Tuning a nanobody against a bacterial CopG family transcriptional regulator

The surface this nanobody covered on its target, a bacterial CopG family transcriptional regulator, consisted mainly of one face of a helix and the strand beside it. All structures and binding outcomes here were predicted by computation, and none was measured.

Target sequence: MVSQEKRIGVVALAIHDRQARAASVNSIISQYADLVVGRMGVPYRERGLSIIALLVDGNTDALGAMTGKLGNIPGVKVRSVLLTAAGRELSPKEDS

Starting nanobody: EVQLVESGGGLVQAGGSLRLSCVASGITISDDYLAWYRQPPGNERDWVATIEDGNTFYADSVKGRFTVSRDNAKNTLYLQMNSLEPEDTATYYCWDQDDRIWGQGTLVTVSS

Co-folded model of the target and the binder:
């Protein structure tokens, strides 16, 4: 009965002071491990910043729960980009 | 001098509806990552709903009952709450991640 909209996308994290935040960040990602298809991270120590990209596949509400919890951590900024399932669109059609 | 001000909370019977407003001043909230959180009495703050780039996201406990929306012309974030349950009793906060600012909160009490 309940419609489950499934989306493939990317969740990007920018983490200030990774040493202080890593346990909280990893705990939340682990709670949502079923959404995560892949993970890439770059610890930019010279800039005091860590970037994590999560490749995700799951329903949009579960994605929102994960990003909401992550975004509440001080020093963490989170954004997501959701793609269409089986997407046929290669570019926006508004500026052709 | 950025400010978020919630309003619309109050006492409501179970099954009833409320619409919360979060008016932003000192910033424009268009295209921001905006969210509602709630803190039930004696408990930690829980995520409720998010609006990001025209996508909306809901906690499982509120899905189908709550609707988040944004009116850019009024610089206002809304939360329409329908079919309220006693478990929805909490102080509701709006959050603007881009400016990292919380509102002061508005209390919602749902009586059975």
């Amino acid at each position: 009965m309940v419609s489950q909209e499934k989306r493939i996308g990317v969740v990007a994290l920018a983490i200030h002071d990774r040493q202080a935040r890593a346990a909280s960040v990893n705990s939340i990602i682990s709670q949502y491990a079923d959404l995560v298809v892949g993970r890439m991270g770059v610890p930019y120590r010279e800039r005091g910043l860590s970037i994590i990209a999560l490749l995700v596949d799951g329903n949009t509400d579960a994605l929102g729960a994960m990003t909401g919890k992550l975004g509440n951590i001080p020093g963490v900024k989170v954004r997501s980009v959701l793609l269409t399932a089986a997407g046929r669109e290669l570019s926006p059609k508004e500026d052709s | 001098e950025v400010q978020l001000v919630e309003s619309g909370g109050g006492l409501v019977q179970a099954g009833g509806s409320l619409r919360l407003s979060c008016v932003a001043s000192g910033i424009t909230i268009s295209d921001d990552y905006l969210a509602w959180y709630r803190q039930p009495p004696g408990n930690e703050r829980d995520w409720v709903a998010t609006i990001e780039d025209g996508n909306t996201f809901y906690a499982d406990s509120v899905k189908g009952r709550f609707t988040v929306s944004r009116d850019n012309a009024k610089n206002t974030l809304y939360l329409q709450m329908n079919s309220l349950e006693p478990e929805d009793t909490a102080t509701y906060y709006c959050w603007d991640q881009d400016d990292r600012i919380w509102g002061q909160g508005t209390l919602v009490t749902v009586s059975s």

Numbering runs sequentially along each chain, without an antibody scheme. Initially, binder framework residues Y37, R45, W47 and K63 met the target helix, which presented residues from T60 to N72. The three CDR loops reached the target strand around K77, R79 and S80. Each design was made from the best one so far, called the template, and compared with it.

The first design made E52->Y in CDR2. The glutamate had formed a salt bridge with target R79 and hydrogen bonds to both the side chain and backbone of target S80. Predicted affinity fell sharply, and the model could not place the binder reliably. Tyrosine is bulkier and uncharged, so it probably could not replace that set of polar contacts.

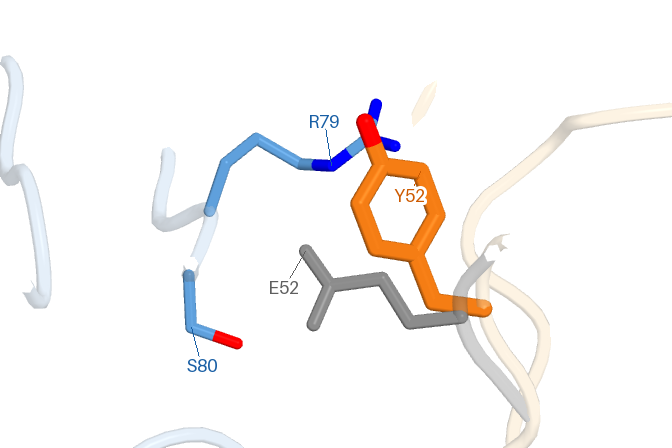
E52->Y laid onto the template's pose near target R79 and S80, with the old side chain gray, the new one orange and target residues blue. In every panel, a dashed line is a polar contact in that particular model; the text follows the consensus of the predictions, so the two can differ.

F57->D changed a CDR2 ring that had rested against target T60, L63, G64 and L82. It was computed to be strongly unfavorable, with no dependable binding pose. A likely reason was the cost of putting a charge on a largely nonpolar patch, close to the acidic target D61.

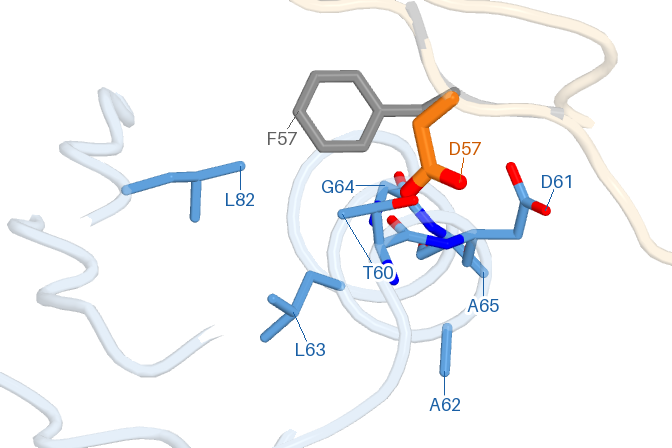
F57->D laid onto the template's pose, with target T60, D61, L63, G64 and L82.

In CDR3, Q97->N shortened a side chain that had lain against target K77 and V78 and hydrogen-bonded to the V78 backbone. Predicted affinity rose, and this became the template. Asparagine kept those contacts. Binder D98 gained contact with target R79 and a backbone hydrogen bond to K77, and binder R45 gained one to target N72, although binder E52 lost its packing against R79. The shorter amide may have let the loop sit closer to the strand.

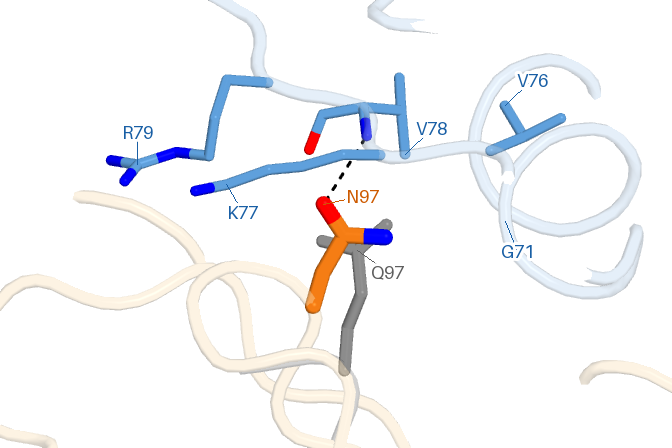
Q97->N beside target K77, V78 and R79.

The next design combined Y33->T in CDR1 with N97->F. The tyrosine had touched target T67, V78 and R79 and hydrogen-bonded to T67 and the G68 backbone, while the asparagine had bonded to the V78 backbone. By the model, the pair was far less likely to bind, and no clear pose emerged. Either mutation could have removed important hydrogen bonds, and their effects could not be separated.

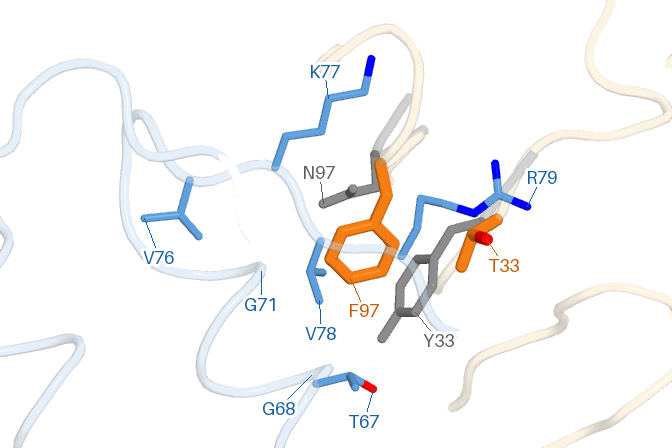
Y33->T and N97->F laid onto the template's pose, with target T67, G68, V78 and R79.

D32->W enlarged a CDR1 residue that had only grazed target R79. The modelled interface deteriorated. Tryptophan lay against R79 and binder N55 gained contact with target L82, but binder Y33 and D98 lost their packing on R79, and binder D53 lost its salt bridge to it. The indole seemed to have displaced the arginine from several existing partners.

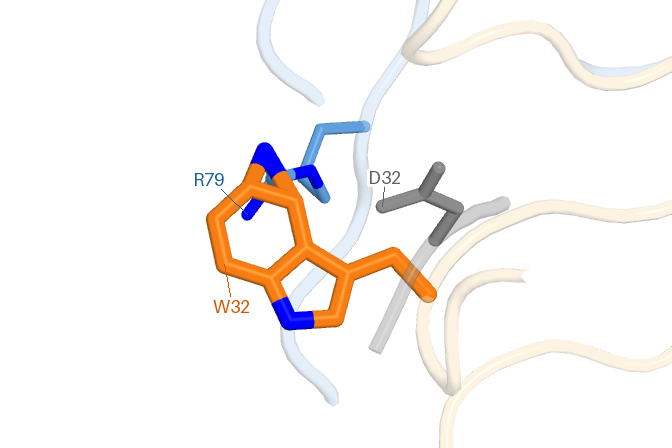
D32->W next to target R79.

Y33->R was then paired with N55->D in CDR2. The tyrosine had spanned target T67, G68, V78 and R79, whereas the asparagine had made only glancing contact with target R7 and L82. The combination was computed to be favorable, and both mutations were carried forward. Binder R33 kept the T67 hydrogen bond and the packing against V78 and R79, and binder D55 formed a salt bridge with R7. That new charge pair was a plausible source of the gain, though neither mutation was tested alone.

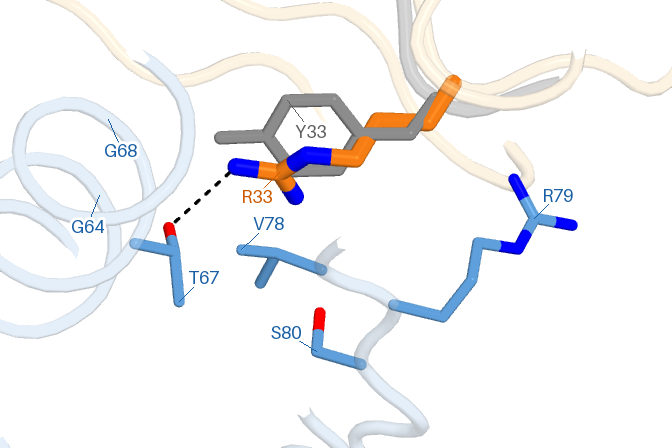
Y33->R among target T67, G68, V78 and R79.

Another design made D55->S, F57->Y and D98->E. In the template, these positions had supplied a salt bridge to target R7, packing against target T60, G64 and L82, and a salt bridge to target R79, respectively. Predicted affinity was about level, so the template stayed. Serine gave up the R7 bridge, tyrosine covered T60, L63 and G64, and glutamate kept the R79 bridge, while binder R100 gained contact with target K77. Small gains and losses may have cancelled.

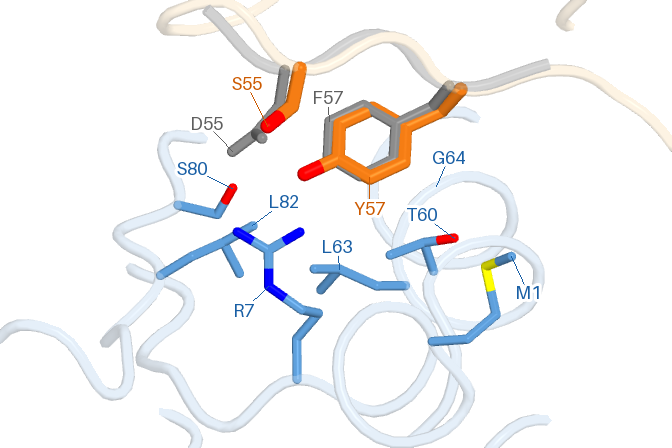
F57->Y and D55->S with target R7, T60, L63, G64 and L82.

T56->F, F57->M and R100->E came next. The threonine had lacked a steady partner, the phenylalanine had covered target T60, G64 and L82, and the CDR3 arginine had just brushed target G75 and K77. The modelled interface improved, and all three entered the template. Binder E100 packed against K77 and formed a salt bridge with it, M57 rested on G64, and F56 lightly touched target T60 and D61. Binder Y58 gained a backbone hydrogen bond to D61, binder D60 no longer sat close to that like charge, and binder R33 lost its packing on target V78. Reversing the charge beside K77 made chemical sense, but the adjustment along the helix could also have contributed.

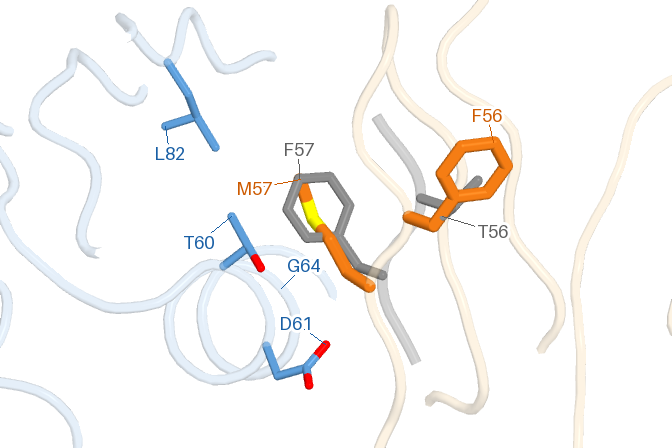
F57->M and T56->F with target T60, D61, G64 and L82.

G54->S added a small side chain at a CDR2 position with no lasting target contact. It was computed to be roughly neutral and was not kept. Serine found no partner either, which probably explained the indifference.

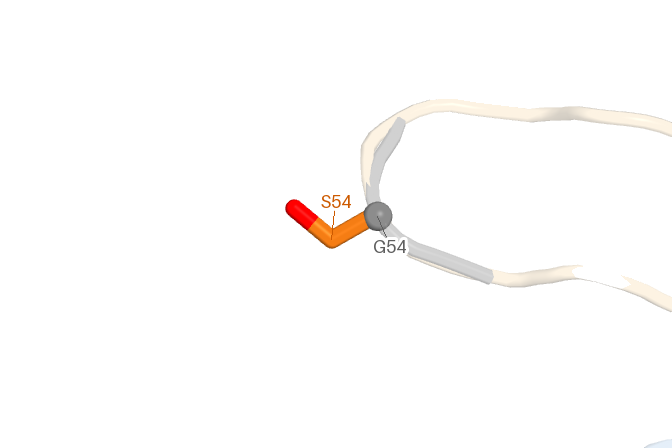
G54->S, with no target residue close enough to draw.

G54->S was also tried together with D32->E, at another position that had no steady contact in this template. Predicted affinity fell. Binder E32 only skimmed target R79, S54 stayed out of contact, and binder E100 lost its salt bridge to target K77. Since the serine alone had been neutral, the glutamate or the combination was the likelier cause, perhaps through an indirect shift in CDR3.

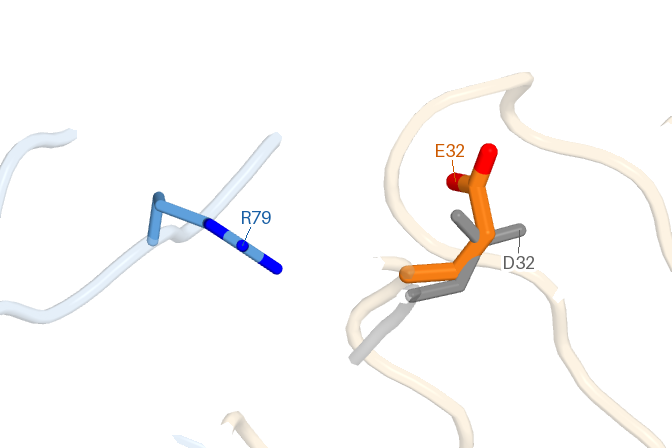
D32->E near target R79.

N97->Q restored the starting residue where asparagine had been hydrogen-bonding to the backbone of target V78. The modelled interface deteriorated greatly. Glutamine kept that bond and leaned on target R79, but binder R33 lost its packing on R79 and binder D98 lost its backbone hydrogen bond to target K77. This agreed with the earlier shortening and suggested that one extra methylene was enough to disturb the neighbors.

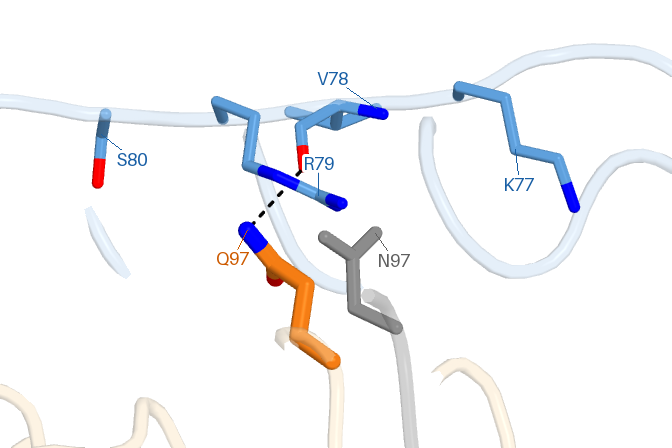
N97->Q beside target K77, V78, R79 and S80.

D53->Q, D55->Q and D98->W replaced three binder acids at once. D53 had lightly touched target R79 and S80, while D55 and D98 had formed salt bridges with target R7 and R79, respectively. Predicted affinity fell steeply. Binder Q53 remained peripheral, Q55 hydrogen-bonded to R7 and touched target L82, and W98 lay against target K77 and R79. Binder W95 and N97 even added hydrogen bonds to the target backbone. However, both salt bridges were gone, along with binder E52's bridge and binder D31's backbone bond to R79. The extra contacts apparently could not repay the lost charge pairing.

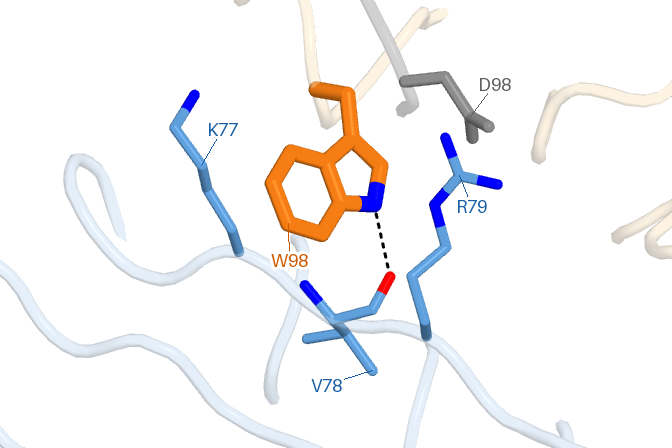
D98->W with target K77, V78 and R79.

The following design carried R33->Y, F56->Y and D98->S. The arginine had engaged target T67 and R79, the phenylalanine had grazed target T60 and D61, and the aspartate had held target K77 and R79. By the model, it was less likely to bind. Both tyrosines roughly preserved the earlier contacts, and serine kept the backbone bond to K77 but lost the R79 salt bridge. Binder E100's bridge to K77 and D31's bond to R79 also disappeared. Weaker charge pairing again seemed likely, although no single mutation could be blamed.

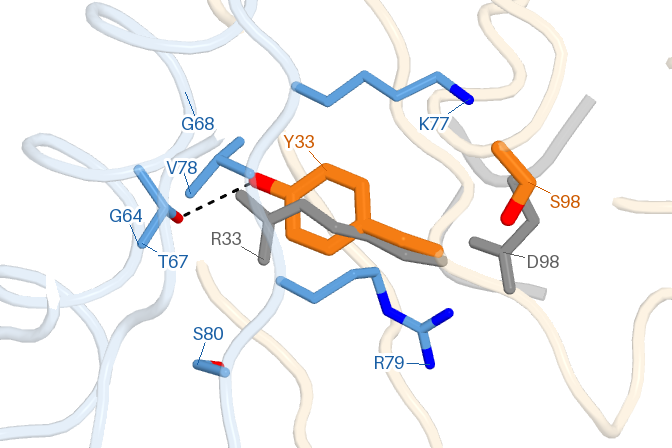
R33->Y and D98->S with target T67, K77 and R79.

M57->Q and Y58->D altered adjacent CDR2 residues, one resting on target G64 and the other making a backbone hydrogen bond to target D61. The pair was computed to be highly unfavorable, and the binder's position became uncertain. As with F57->D, adding polarity over this patch and an acid near D61 may have been costly.

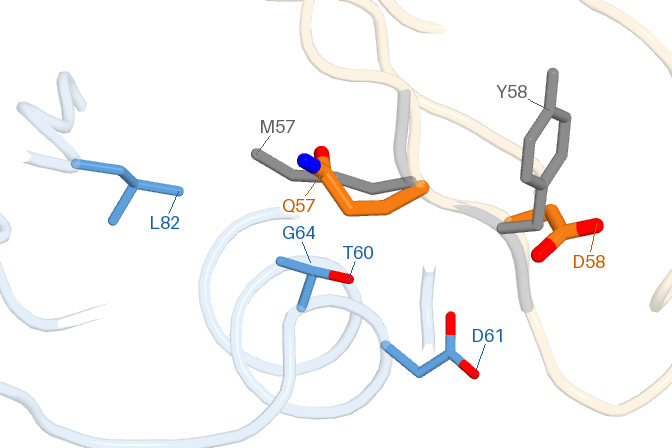
M57->Q and Y58->D laid onto the template's pose, with target T60, D61, G64 and L82.

R33->L, D55->L and M57->F replaced the residues that had hydrogen-bonded to target T67, paired with target R7 and covered target G64, respectively. Predicted affinity dropped a long way, leaving no trustworthy pose to inspect. Phenylalanine at 57 had been accommodated in earlier templates, so the two leucines, which could make neither polar contact, were the stronger suspects.

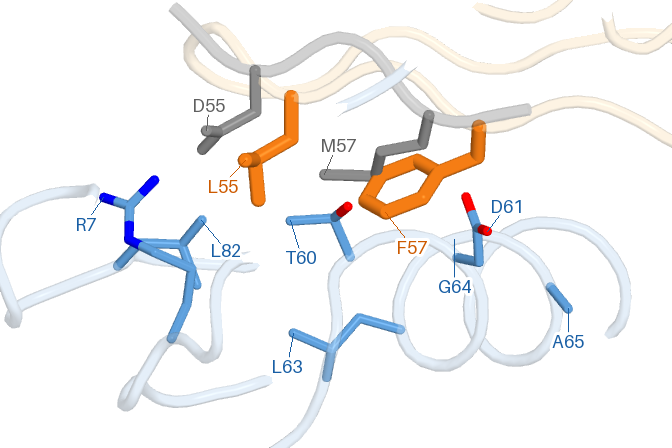
M57->F and D55->L laid onto the template's pose, with target R7, T60, G64 and L82.

E52->G removed the side chain that had bridged to target R79 and hydrogen-bonded to target S80. The model found this design much less likely to bind and gave it no settled pose. With a large and a tiny replacement faring alike, the carboxylate itself was probably what mattered.

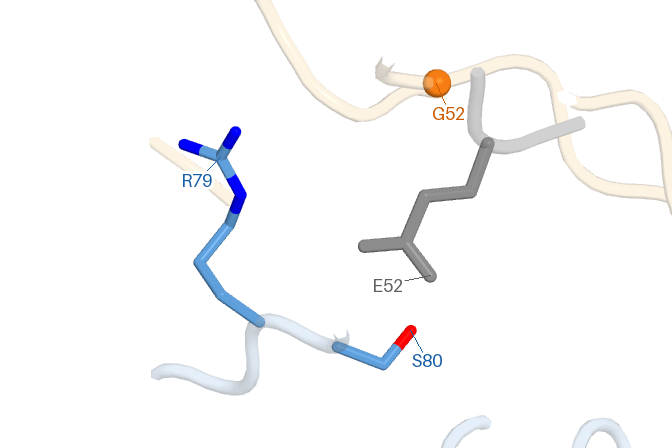
E52->G laid onto the template's pose near target R79 and S80.

D32->E was also combined with D99->N in CDR3, where neither aspartate had been in steady contact with the target. Predicted affinity was essentially unchanged, and the template was retained. Binder E32 now formed a salt bridge with target R79, while N99 found no partner. In exchange, binder D98 lost its bridge to R79 and its backbone bond to target K77, and binder D31 lost its bond to R79. The arginine appeared simply to have traded partners.

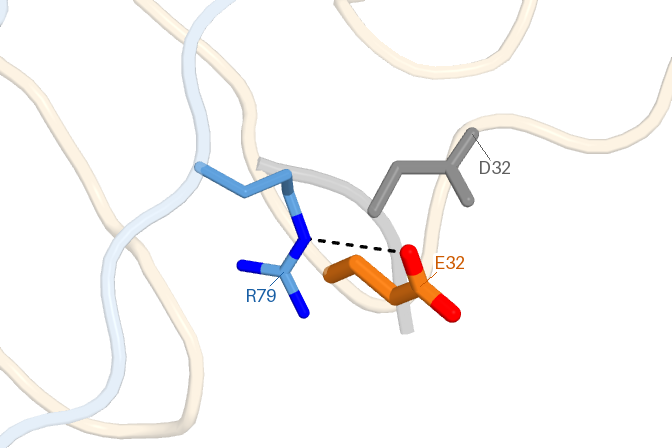
D32->E alongside target R79.

The best design overall was therefore the one carrying Y33->R, N55->D, T56->F, F57->M, Q97->N and R100->E. By the model, it was far more likely to bind than the starting nanobody, and its interface was predicted with confidence.

Final sequence: EVQLVESGGGLVQAGGSLRLSCVASGITISDDRLAWYRQPPGNERDWVATIEDGDFMYADSVKGRFTVSRDNAKNTLYLQMNSLEPEDTATYYCWDNDDEIWGQGTLVTVSS

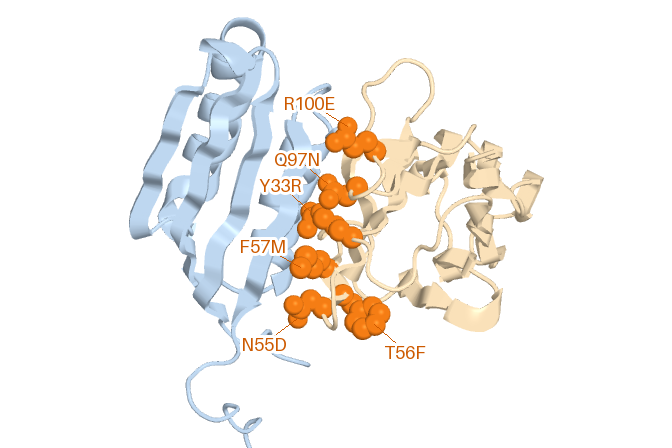
The whole final complex, with the target pale blue, the binder pale orange and the side chains that differ from the start as orange spheres.

Taken together, the predictions favored a binder that met the target's basic strands with well-placed acids. The clearest case was glutamate at binder 52, facing target R79 and S80. Acids at 98 and 100, facing target R79 and K77, were supported only by combined mutations, as was aspartate at 55 facing target R7, which one design lost at no net cost. Position 97 did best with a short asparagine bonded to the target V78 backbone, and position 33 suited a long hydrogen-bonding side chain, arginine in the best design, reaching target T67 and R79.

Along the target helix, the predictions favored methionine or an aromatic ring at binder 57, over G64. Binder Y37, R45, W47 and K63 supplied framework contacts there but were never varied. The changes to avoid, by the model, were acids or amides on that helical patch, replacement of E52, a longer side chain at 97, tryptophan at 32 beside target R79, and trading salt bridges for bulk.